A binder to this site on the phosphocarrier protein HPr faces a mixed chemical problem. It must cover exposed hydrophobic side chains on a helix while accommodating the polar loops and charged lysines around them, which pay a price for losing contact with water.

The target sequence is: MSEAKFVVSHPAGLHARPASVFVKTCNTFPCDIKVKNVTTNSATVNAKSVLAVLTLGVDSGHEILVTANGDREGEVLTAIKDLIDTNFGESA

The starting antibody Fv is: VH: EVQLVESGGGLVQPGGSLRLSCAASGFTSSNDIVNWVRQAPGKGLEWVSWIHVGADLTYYADSVKGRFTISRDNAKNSLSLQMNSLRDEDTAVYYCARSDTRKPHAPFYVWGQGTTVTVSS VL: DIQMTQSPSSVSASVGDRVTITCRASQGISSDLAWYQQKPGKAPKFLIYAASNLESGVPSRFSGSGSGTDFTLTISSLQPEDFATYYCLQIEGDYLTFGGGTKVEIK

Computed backbone of the complex, before any changes:
Amino acid sequence: MSEAKFVVSHPAGLHARPASVFVKTCNTFPCDIKVKNVTTNSATVNAKSVLAVLTLGVDSGHEILVTANGDREGEVLTAIKDLIDTNFGESA
Amino acid sequence: EVQLVESGGGLVQPGGSLRLSCAASGFTSSNDIVNWVRQAPGKGLEWVSWIHVGADLTYYADSVKGRFTISRDNAKNSLSLQMNSLRDEDTAVYYCARSDTRKPHAPFYVWGQGTTVTVSS
Amino acid sequence: DIQMTQSPSSVSASVGDRVTITCRASQGISSDLAWYQQKPGKAPKFLIYAASNLESGVPSRFSGSGSGTDFTLTISSLQPEDFATYYCLQIEGDYLTFGGGTKVEIK
């Protein structure tokens, strides 16, 4: 099991398109991936479901905890860091 | 209170088409999710489809995939469910139901009153 | 494909009785389960989110419990207005599934 915290700096947080891109990235990995909104102390949800991720209510500046367990778990955290650093592909 | 009103139900022959509408007091948030849920006479609830208004993402139950299309009508501030190739088993009351994604794990907070679709020869 | 098995399909009970309704998921859904109440001719009413949290305005005689695959809705002391059909809903993935429903009838 590998886990890390990330600050989501996208102006839309993890809503709409950023949520879709985040979920698509998680679905490229075979391992179990969970995500929680640390800022709001949310429940932990399936990071491979766009509906579940949207219910986290992740606004800009919120911190999330991503947990990956299984094959290629370390690569998940790197991919999510890259997503956040590239503003979900939108070049800040 | 937010209210939802469905319309467009009616009697149609098998193989026919209908378009349902769901009017809301405001699709103003990119966080809104709207569902269609149906209930056949004397039966339980069955989820049909949902749309994320802000992202224009759509999902469908296997029983309707390829025949039903959920879409947003920006001109009317409403959502539609286009139903094609209708079958007897599509006979039901169709509800629209709205989720506020800012409320965790509470997907269907507000429901409309339903509109009846009857598929019969 | 997450199937929800709800039981019993019906129960006859008297005012004041304790009523227990169960839902079982075909695979683990964590706590991603909601409960709804539906009276004849009306749209469903939202009761419980995240398996155990009561929605605002829902009487405290309603409670939910469970996680993983097995979930329970309990009405501690049945009231006349509680005679209705109850449904669970799983929201773990993007494809949602209702249980078959439990009709609570007056004895």
């Amino acid at each position: 099991m590998s886990e890390a915290k990330f600050v989501v700096s996208h102006p839309a947080g993890l809503h709409a398109r950023p949520a879709s891109v985040f979920v698509k990235t998680c679905n490229t990995f075979p391992c179990d991936i969970k995500v929680k909104n640390v800022t709001t102390n949310s429940a932990t949800v399936n990071a491979k479901s766009v509906l579940a991720v949207l219910t986290l209510g992740v606004d800009s500046g919120h911190e999330i905890l991503v947990t990956a367990n299984g094959d290629r778990e370390g690569e998940v955290l790197t991919a999510i860091k890259d997503l956040i650093d590239t503003n979900f592909g939108e070049s800040a | 209170e937010v209210q939802l009103v469905e319309s467009g139900g009616g009697l149609v022959q098998p193989g026919g088409s209908l378009r349902l509408s769901c009017a809301a007091s405001g699709f103003t948030s990119s966080n809104d999710i709207v569902n269609w849920v149906r209930q056949a006479p004397g039966k339980g609830l069955e989820w049909v489809s949902w749309i994320h208004v802000g992202a224009d993402l759509t999902y469908y139950a296997d029983s309707v995939k390829g025949r039903f299309t959920i879409s947003r009508d920006n001109a009317k501030n409403s959502l539609s469910l286009q139903m094609n190739s209708l079958r007897d088993e599509d006979t039901a009351v169709y509800y629209c139901a709205r989720s506020d994604t800012r409320k965790p794990h509470a997907p269907f907070y507000v429901w409309g009153q339903g509109t009846t679709v009857t598929v019969s020869s | 494909d997450i199937q929800m098995t709800q039981s019993p399909s019906s129960v006859s009970a008297s005012v004041g009785d304790r009523v227990t309704i169960t839902c079982r998921a075909s695979q683990g859904i964590s706590s991603d389960l909601a409960w709804y109440q539906q009276k004849p001719g009306k749209a469903p009413k939202f009761l419980i989110y995240a398996a155990s949290n009561l929605e605002s305005g829902v009487p405290s005689r309603f409670s939910g419990s469970g996680s993983g695959t097995d979930f329970t809705l309990t009405i501690s002391s049945l009231q006349p207005e509680d005679f209705a059909t109850y449904y669970c809903l799983q929201i773990e993935g993007d494809y949602l599934t209702f249980g078959g429903g439990t009709k609570v009838e007056i004895k």

Every structure and effect described here is a computed prediction, and none has been checked by experiment. Numbering runs sequentially along each chain, not by an antibody scheme. Binder residues are marked heavy or light, and the residues they contact belong to HPr.

Heavy Tyr59 rests against target Val50, and heavy His105 against Ala43. Light Asp94 hydrogen-bonds to Ser49 and to the backbone of Val50 and Leu51. What is the net effect on binding of heavy Tyr59→Phe/His105→Phe with light Asp94→Arg?

A net loss is predicted, and the starting design remains the parent sequence, the best so far on which each step builds. The variant cannot be placed reliably on HPr. Arginine cannot accept hydrogen bonds from backbone amides as aspartate does, which is a plausible cause, although three substitutions changed together.

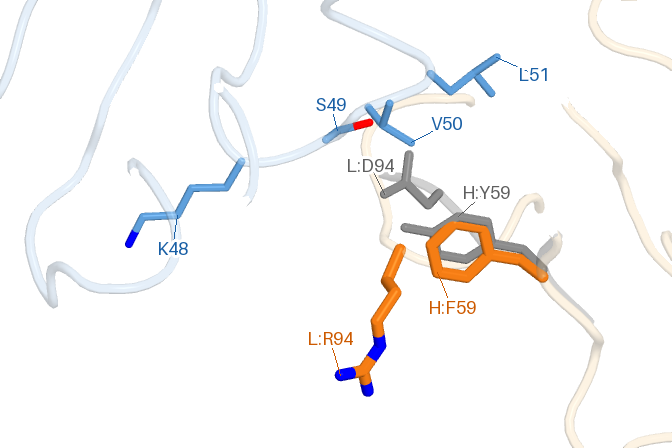
Light Asp94→Arg and heavy Tyr59→Phe are overlaid on the earlier pose near Ser49, Val50 and Leu51, with old side chains gray, new ones orange and target residues blue. Each close-up shows one of several predicted models, with close polar atoms joined by dashes; only those that persist from model to model count as bonds in the text.

Light Glu92 forms a salt bridge with target Lys34, while light Gly93 grazes Ser49 and Leu51. Could light Glu92→Tyr/Gly93→Asp weaken the interaction?

That is unlikely; it is predicted to strengthen it, and both substitutions are kept. Light Tyr92 gives up the salt bridge but lies against Asn46 and hydrogen-bonds to it through its own backbone. Light Asp93 only brushes Ser49. Elsewhere, light Asp32 gains a bond to the Asn46 backbone and heavy Pro107 meets Thr55. A closer fit around Asn46 may outweigh the lost charge pair.

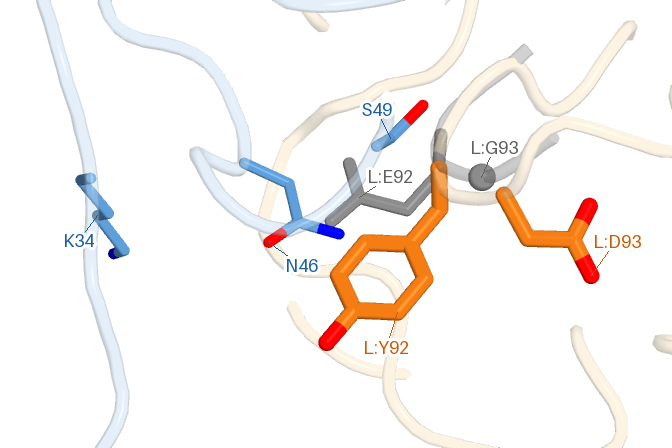
Light Glu92→Tyr/Gly93→Asp is shown with target Lys34, Asn46 and Ser49.

In this new parent sequence, heavy His105 shares a backbone-to-backbone hydrogen bond with target Thr55. Light Ser30 bonds to Lys34, and light Asp32 to the Asn46 backbone. Would heavy His105→Asn with light Ser30→Glu/Asp32→Ser disrupt binding?

No, modelled binding is enhanced, and all three carry forward. Heavy Asn105 keeps the Thr55 bond and adds one to the Ala43 backbone. Light Glu30 lies along Lys34 and forms a salt bridge, while light Ser32 just skims Thr44 and Val45. Giving the lysine an acidic partner again probably helps, though its share cannot be separated.

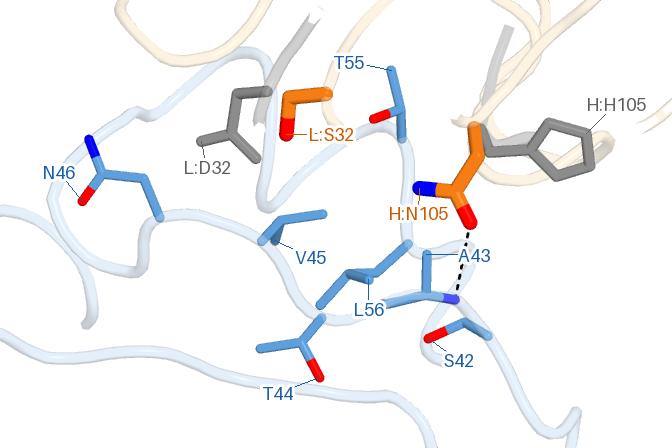
Heavy His105→Asn and light Asp32→Ser appear near target Ala43, Thr44, Val45, Asn46 and Thr55.

Light Ser32 sits at the edge of target Thr44 and Val45, light Asp94 holds Ser49 and the following backbone, and light Leu96 presses on Leu51. After light Ser32→Thr/Asp94→Glu/Leu96→Val, does the binder attach better than before?

No, it is expected to attach less well, so the parent sequence stays. Light Glu94 still bonds to Ser49 but loses the Val50 and Leu51 backbone, light Val96 hardly reaches Leu51, and light Tyr92 loses its Asn46 bond. New packing of light Thr32 and Tyr92 on Val45, and of light Ile91 on Thr55, does not compensate. Side-chain length seems to matter even when the chemistry is conserved.

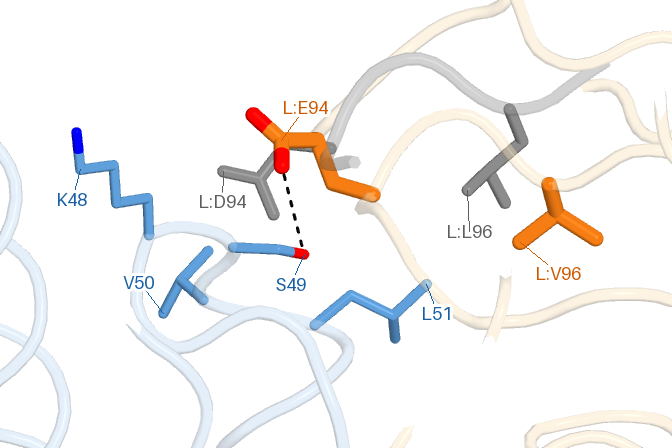
Light Asp94→Glu/Leu96→Val is drawn beside target Ser49, Val50 and Leu51.

Heavy His52 lies against target Ala16 and Leu54, heavy Leu57 meets Val50, and heavy Tyr59 now only grazes that valine. Is the heavy His52→Gly/Leu57→Tyr/Tyr59→Val variant predicted to be the better binder?

No, it is predicted to be worse and is set aside. Heavy Tyr57 still meets Val50, but heavy Gly52 and Val59 make no lasting contact. The binder shifts, and heavy Ala106 comes against Leu51. Removing the ring at heavy position 52 likely leaves a hydrophobic patch poorly covered.

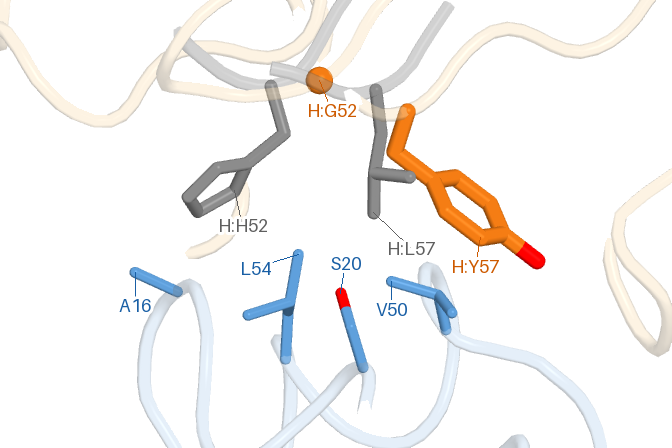
Heavy His52→Gly/Leu57→Tyr is shown with target Ala16, Ser20, Val50 and Leu54.

Heavy His52 therefore still covers target Ala16 and Leu54, while heavy Ser99 has no stable contact. What is the net effect of heavy His52→Tyr/Ser99→Ile?

The prediction is a net gain in binding, and the pair joins the parent sequence. Heavy Tyr52 preserves the packing and adds a hydrogen bond to the Ala16 backbone. Heavy Ile99 lightly touches Leu51 and Thr55, and heavy Arg102 gains a salt bridge with target Asp59. Tyrosine plausibly suits this boundary by offering a ring to the nonpolar side chains and a hydroxyl to the loop, though it is not tried alone.

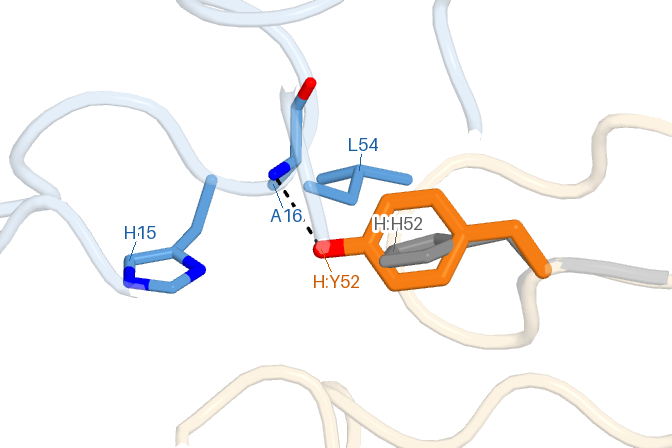
Heavy His52→Tyr appears with target His15, Ala16 and Leu54.

Heavy Asn31 brushes target His15, heavy Leu57 leans on Val50, and heavy Thr58 has no steady partner on HPr. Could heavy Asn31→His/Leu57→Ile/Thr58→Ile weaken the interaction?

Probably not; the computed interaction strengthens, and all three are retained. Heavy His31 and Ile58 make no lasting contact, and heavy Ile57 only skims Ser20 and Val50. Light Asp94 gains packing against Val50, while the heavy Arg102 salt bridge disappears. These contacts do not readily explain the improvement.

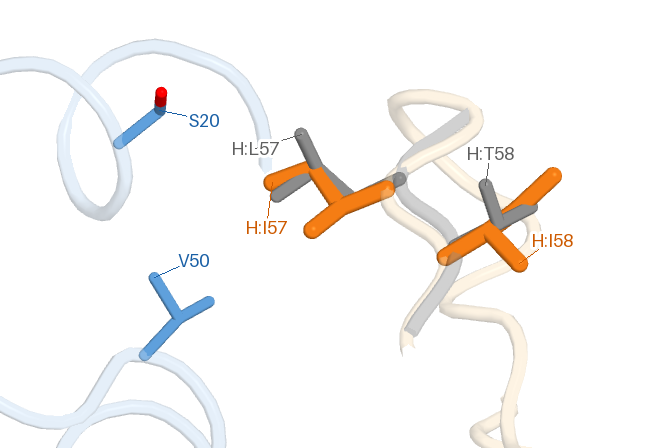
Heavy Leu57→Ile/Thr58→Ile is drawn near target Ser20 and Val50.

Heavy Ala106 has marginal contact with target Thr55, as light Ile91 does with Leu51 and Ala52. Would heavy Ala106→Gly with light Ile91→Leu disrupt binding?

No, predicted binding looks undisturbed, and without a gain the parent sequence stands. Light Leu91 settles against Leu51, while heavy Gly106 falls out of contact. The two changes may offset each other, or both may matter little.

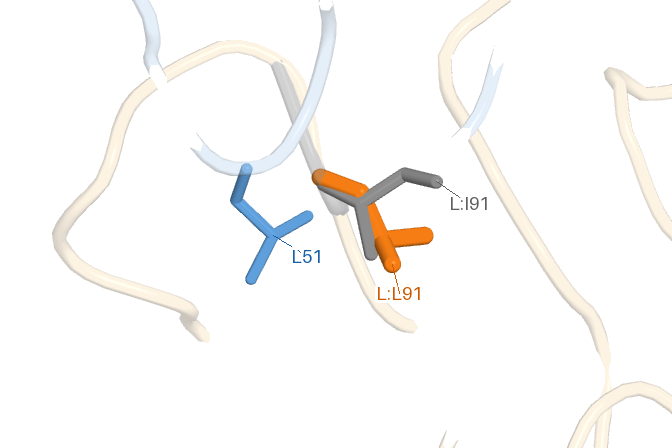
Light Ile91→Leu is shown beside target Leu51.

Heavy Thr28, Pro107 and Tyr109 have no persistent contact with HPr in the parent sequence. After heavy Thr28→Leu/Pro107→Gly/Tyr109→Asp, does the binder attach better?

No, it is modelled to attach about as before, and the substitutions are dropped. The replacements also stay clear of the target, which fits the neutral result, although light Asp94 loses its packing on Val50.

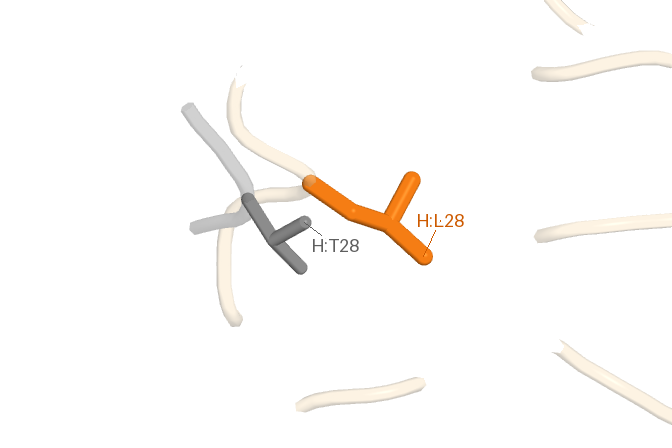
Heavy Thr28→Leu is shown with no target residue close enough to draw.

Like heavy Pro107, light Glu55 does not steadily engage the target. Is the variant with heavy Pro107→Gly and light Glu55→Ala predicted to be the better binder?

No, it is predicted to be comparable, so nothing carries forward. Neither new residue engages HPr. Two neutral steps containing the same glycine suggest that the rigidity of this proline is dispensable.

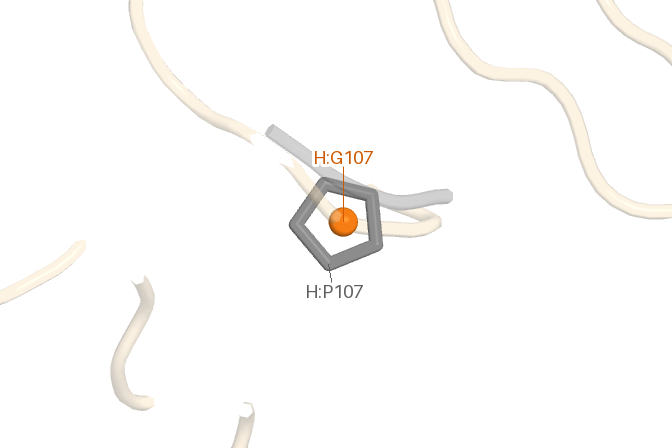
Heavy Pro107→Gly appears without any target residue in drawing range.

Heavy Tyr52 bonds to the target Ala16 backbone and covers Ala16 and Leu54, while heavy Lys103 grazes Thr55. Light Asp94 bonds to Ser49 and the Val50 and Leu51 backbone. What is the net effect of heavy Tyr52→Ile/Lys103→Glu with light Asp94→Tyr?

A large net loss in binding is predicted, and the variant is discarded. No dependable bound arrangement emerges, so its contacts are unknown. Isoleucine lacks the hydroxyl of heavy Tyr52, and a bulky ring is a poor stand-in for light Asp94, so two anchors may fail together.

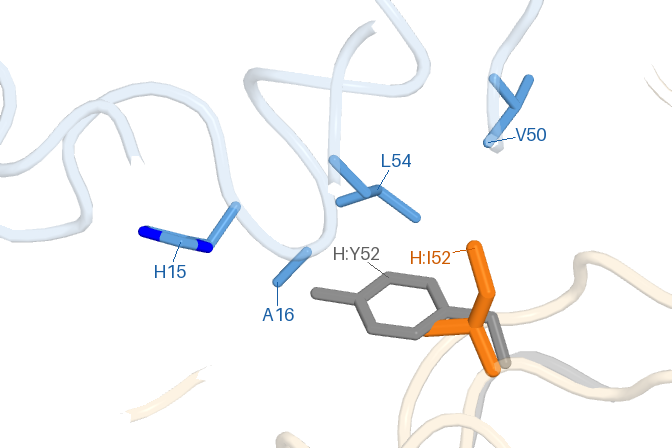
Heavy Tyr52→Ile is overlaid on the earlier pose with target His15, Ala16, Val50 and Leu54.

Heavy Trp50 spans target Val50 and Leu51, heavy Ile57 skims Ser20 and Val50, and light Leu96 rests on Leu51. Could heavy Trp50→Arg/Ile57→Val with light Leu96→Pro weaken the interaction?

Yes, it is predicted to weaken it greatly, and the parent sequence is kept. Heavy Arg50 packs only against Leu51, heavy Val57 just reaches Ser20, and light Pro96 loses contact. The likely cost is stripping nonpolar cover from the helix while placing a charge beside it.

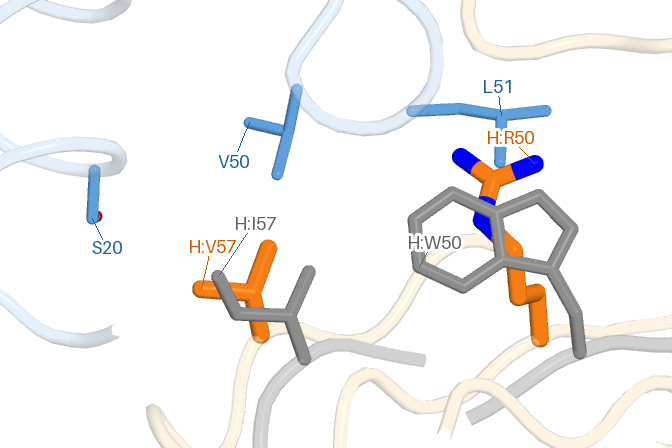
Heavy Trp50→Arg/Ile57→Val is drawn with target Ser20, Val50 and Leu51.

Light Glu30 pairs with target Lys34, light Tyr92 packs against and bonds to Asn46, and light Asp93 brushes Asn46 and Ser49. Would light Glu30→His/Tyr92→Asp/Asp93→Lys disrupt binding?

Yes, computed binding suffers, and the set is rejected. Light His30 touches Lys34 and Asn46 without a salt bridge. Light Asp92 keeps the backbone bond but not the packing, and light Lys93 makes only glancing contacts. Heavy Trp50 also loses its packing on Leu51, as light Asp94 does on Val50. The missing charge pair and looser fit probably both contribute.

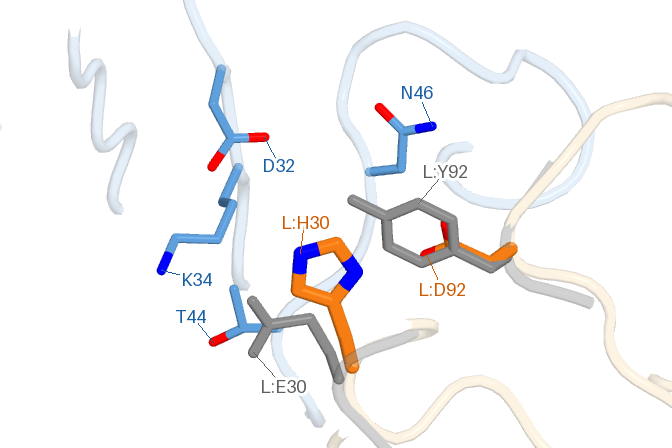
Light Glu30→His/Tyr92→Asp is shown with target Asp32, Lys34, Thr44 and Asn46.

The parent sequence retains the salt bridge from light Glu30 to target Lys34 and the bonds from light Asp94 to Ser49, Val50 and Leu51. After light Glu30→Thr/Asp94→Gly, does the binder attach better?

No, it is expected to attach far less well, and neither substitution is kept. Light Thr30 touches Lys34 and bonds to the Thr44 backbone, but carries no charge. Light Gly94 scarcely meets Ser49. Amides at the start of a helix lack partners within it, so removing the carboxylate that seems to cap them is plausibly expensive.

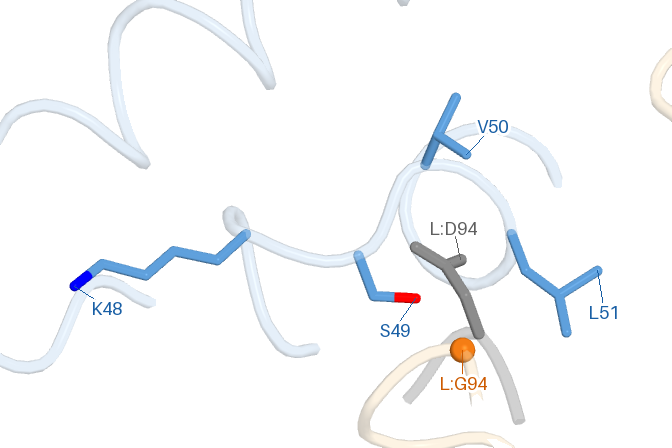
Light Asp94→Gly appears beside target Lys48, Ser49, Val50 and Leu51.

Only faint contacts link heavy Ile99 to target Leu51 and Thr55, light Ile91 to Leu51 and Ala52, and light Asp93 to Asn46 and Ser49. Is the variant with heavy Ile99→Gly and light Ile91→Leu/Asp93→Asn predicted to be the better binder?

No, the prediction is about level, leaving the parent sequence unchanged. Light Leu91 and Asn93 keep the same faint contacts, heavy Gly99 has none, and heavy Ile33 loses its packing on Leu54. This tolerance hints that heavy Tyr52 mattered more than heavy Ile99 in their shared gain.

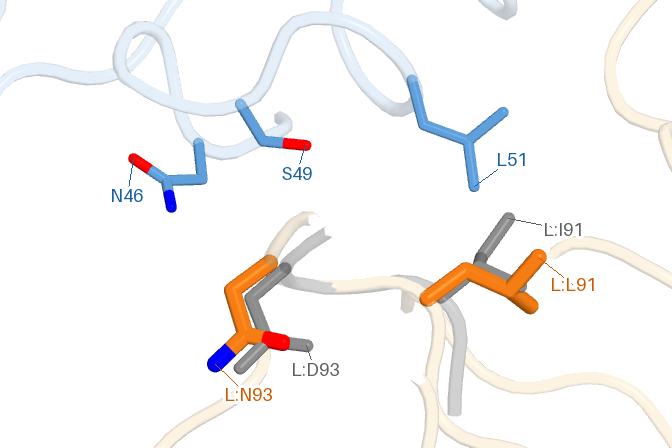
Light Ile91→Leu/Asp93→Asn is drawn with target Asn46, Ser49 and Leu51.

Light Ser31 grazes target Ala43, light Tyr92 holds Asn46, and light Asp94 both bonds to the start of the helix and packs against Ser49 and Val50. What is the net effect of light Ser31→Tyr/Tyr92→Ile/Asp94→Asn?

The modelled result is a large net loss in binding, so the parent sequence stays. Light Tyr31 makes no stable contact, and light Ile92 loses both the bond and the close fit to Asn46. Light Asn94 keeps the hydrogen bonds but lacks the packing and the charge. Those bonds alone are thus not enough to rescue the variant, and the loss may stem from light position 92, 94 or both.

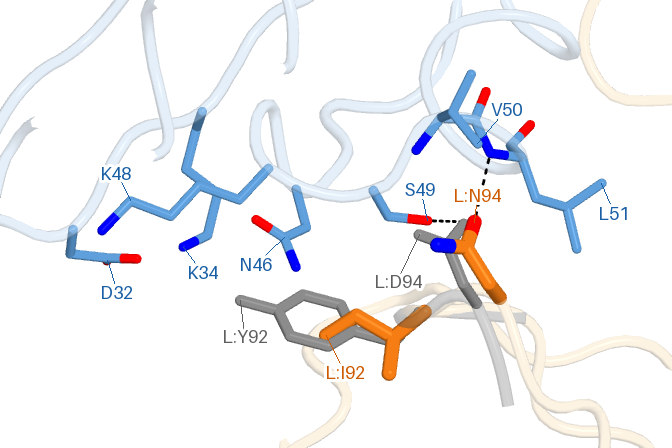
Light Tyr92→Ile/Asp94→Asn is shown with target Lys34, Asn46, Ser49, Val50 and Leu51.

The best design overall combines heavy Asn31→His/His52→Tyr/Leu57→Ile/Thr58→Ile/Ser99→Ile/His105→Asn with light Ser30→Glu/Asp32→Ser/Glu92→Tyr/Gly93→Asp. It is predicted to bind far better than the starting design, with a confidently modelled interface.

Its sequence is: VH: EVQLVESGGGLVQPGGSLRLSCAASGFTSSHDIVNWVRQAPGKGLEWVSWIYVGADIIYYADSVKGRFTISRDNAKNSLSLQMNSLRDEDTAVYYCARIDTRKPNAPFYVWGQGTTVTVSS VL: DIQMTQSPSSVSASVGDRVTITCRASQGIESSLAWYQQKPGKAPKFLIYAASNLESGVPSRFSGSGSGTDFTLTISSLQPEDFATYYCLQIYDDYLTFGGGTKVEIK

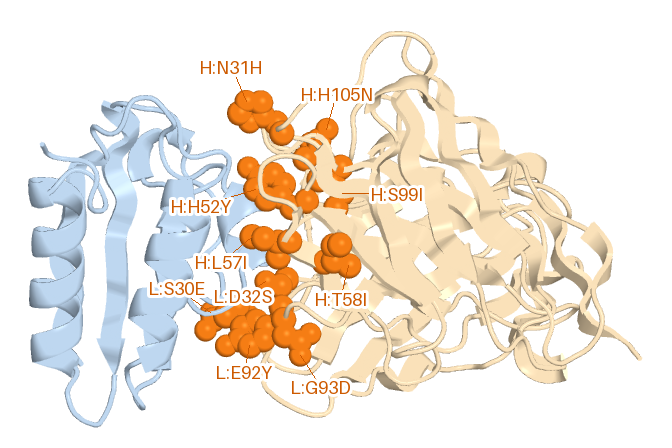
The whole final complex shows HPr in pale blue and the binder in pale orange, with side chains that differ from the start as orange spheres.

The predictions favor hydrophobic cover over target Val50, Leu51 and Leu54, supplied by heavy Ile33, Trp50 and Thr101 and by light Leu96. Around it they favor a short acid at light 94 for Ser49 and the helix backbone, tyrosine at heavy 52 for Ala16 and Leu54, tyrosine at light 92 against Asn46, and glutamate at light 30 opposite Lys34. Heavy 99 and 107 and light 91 and 93 appear more forgiving.

Because the substitutions came in groups, each preference is an inference. Still, every step that replaces light Asp94 fares worse, even with glutamate or asparagine. The predictions also argue against shrinking light Leu96, putting a charge at heavy 50, removing the ring at heavy 52 or light 92, and giving up the acid at light 30.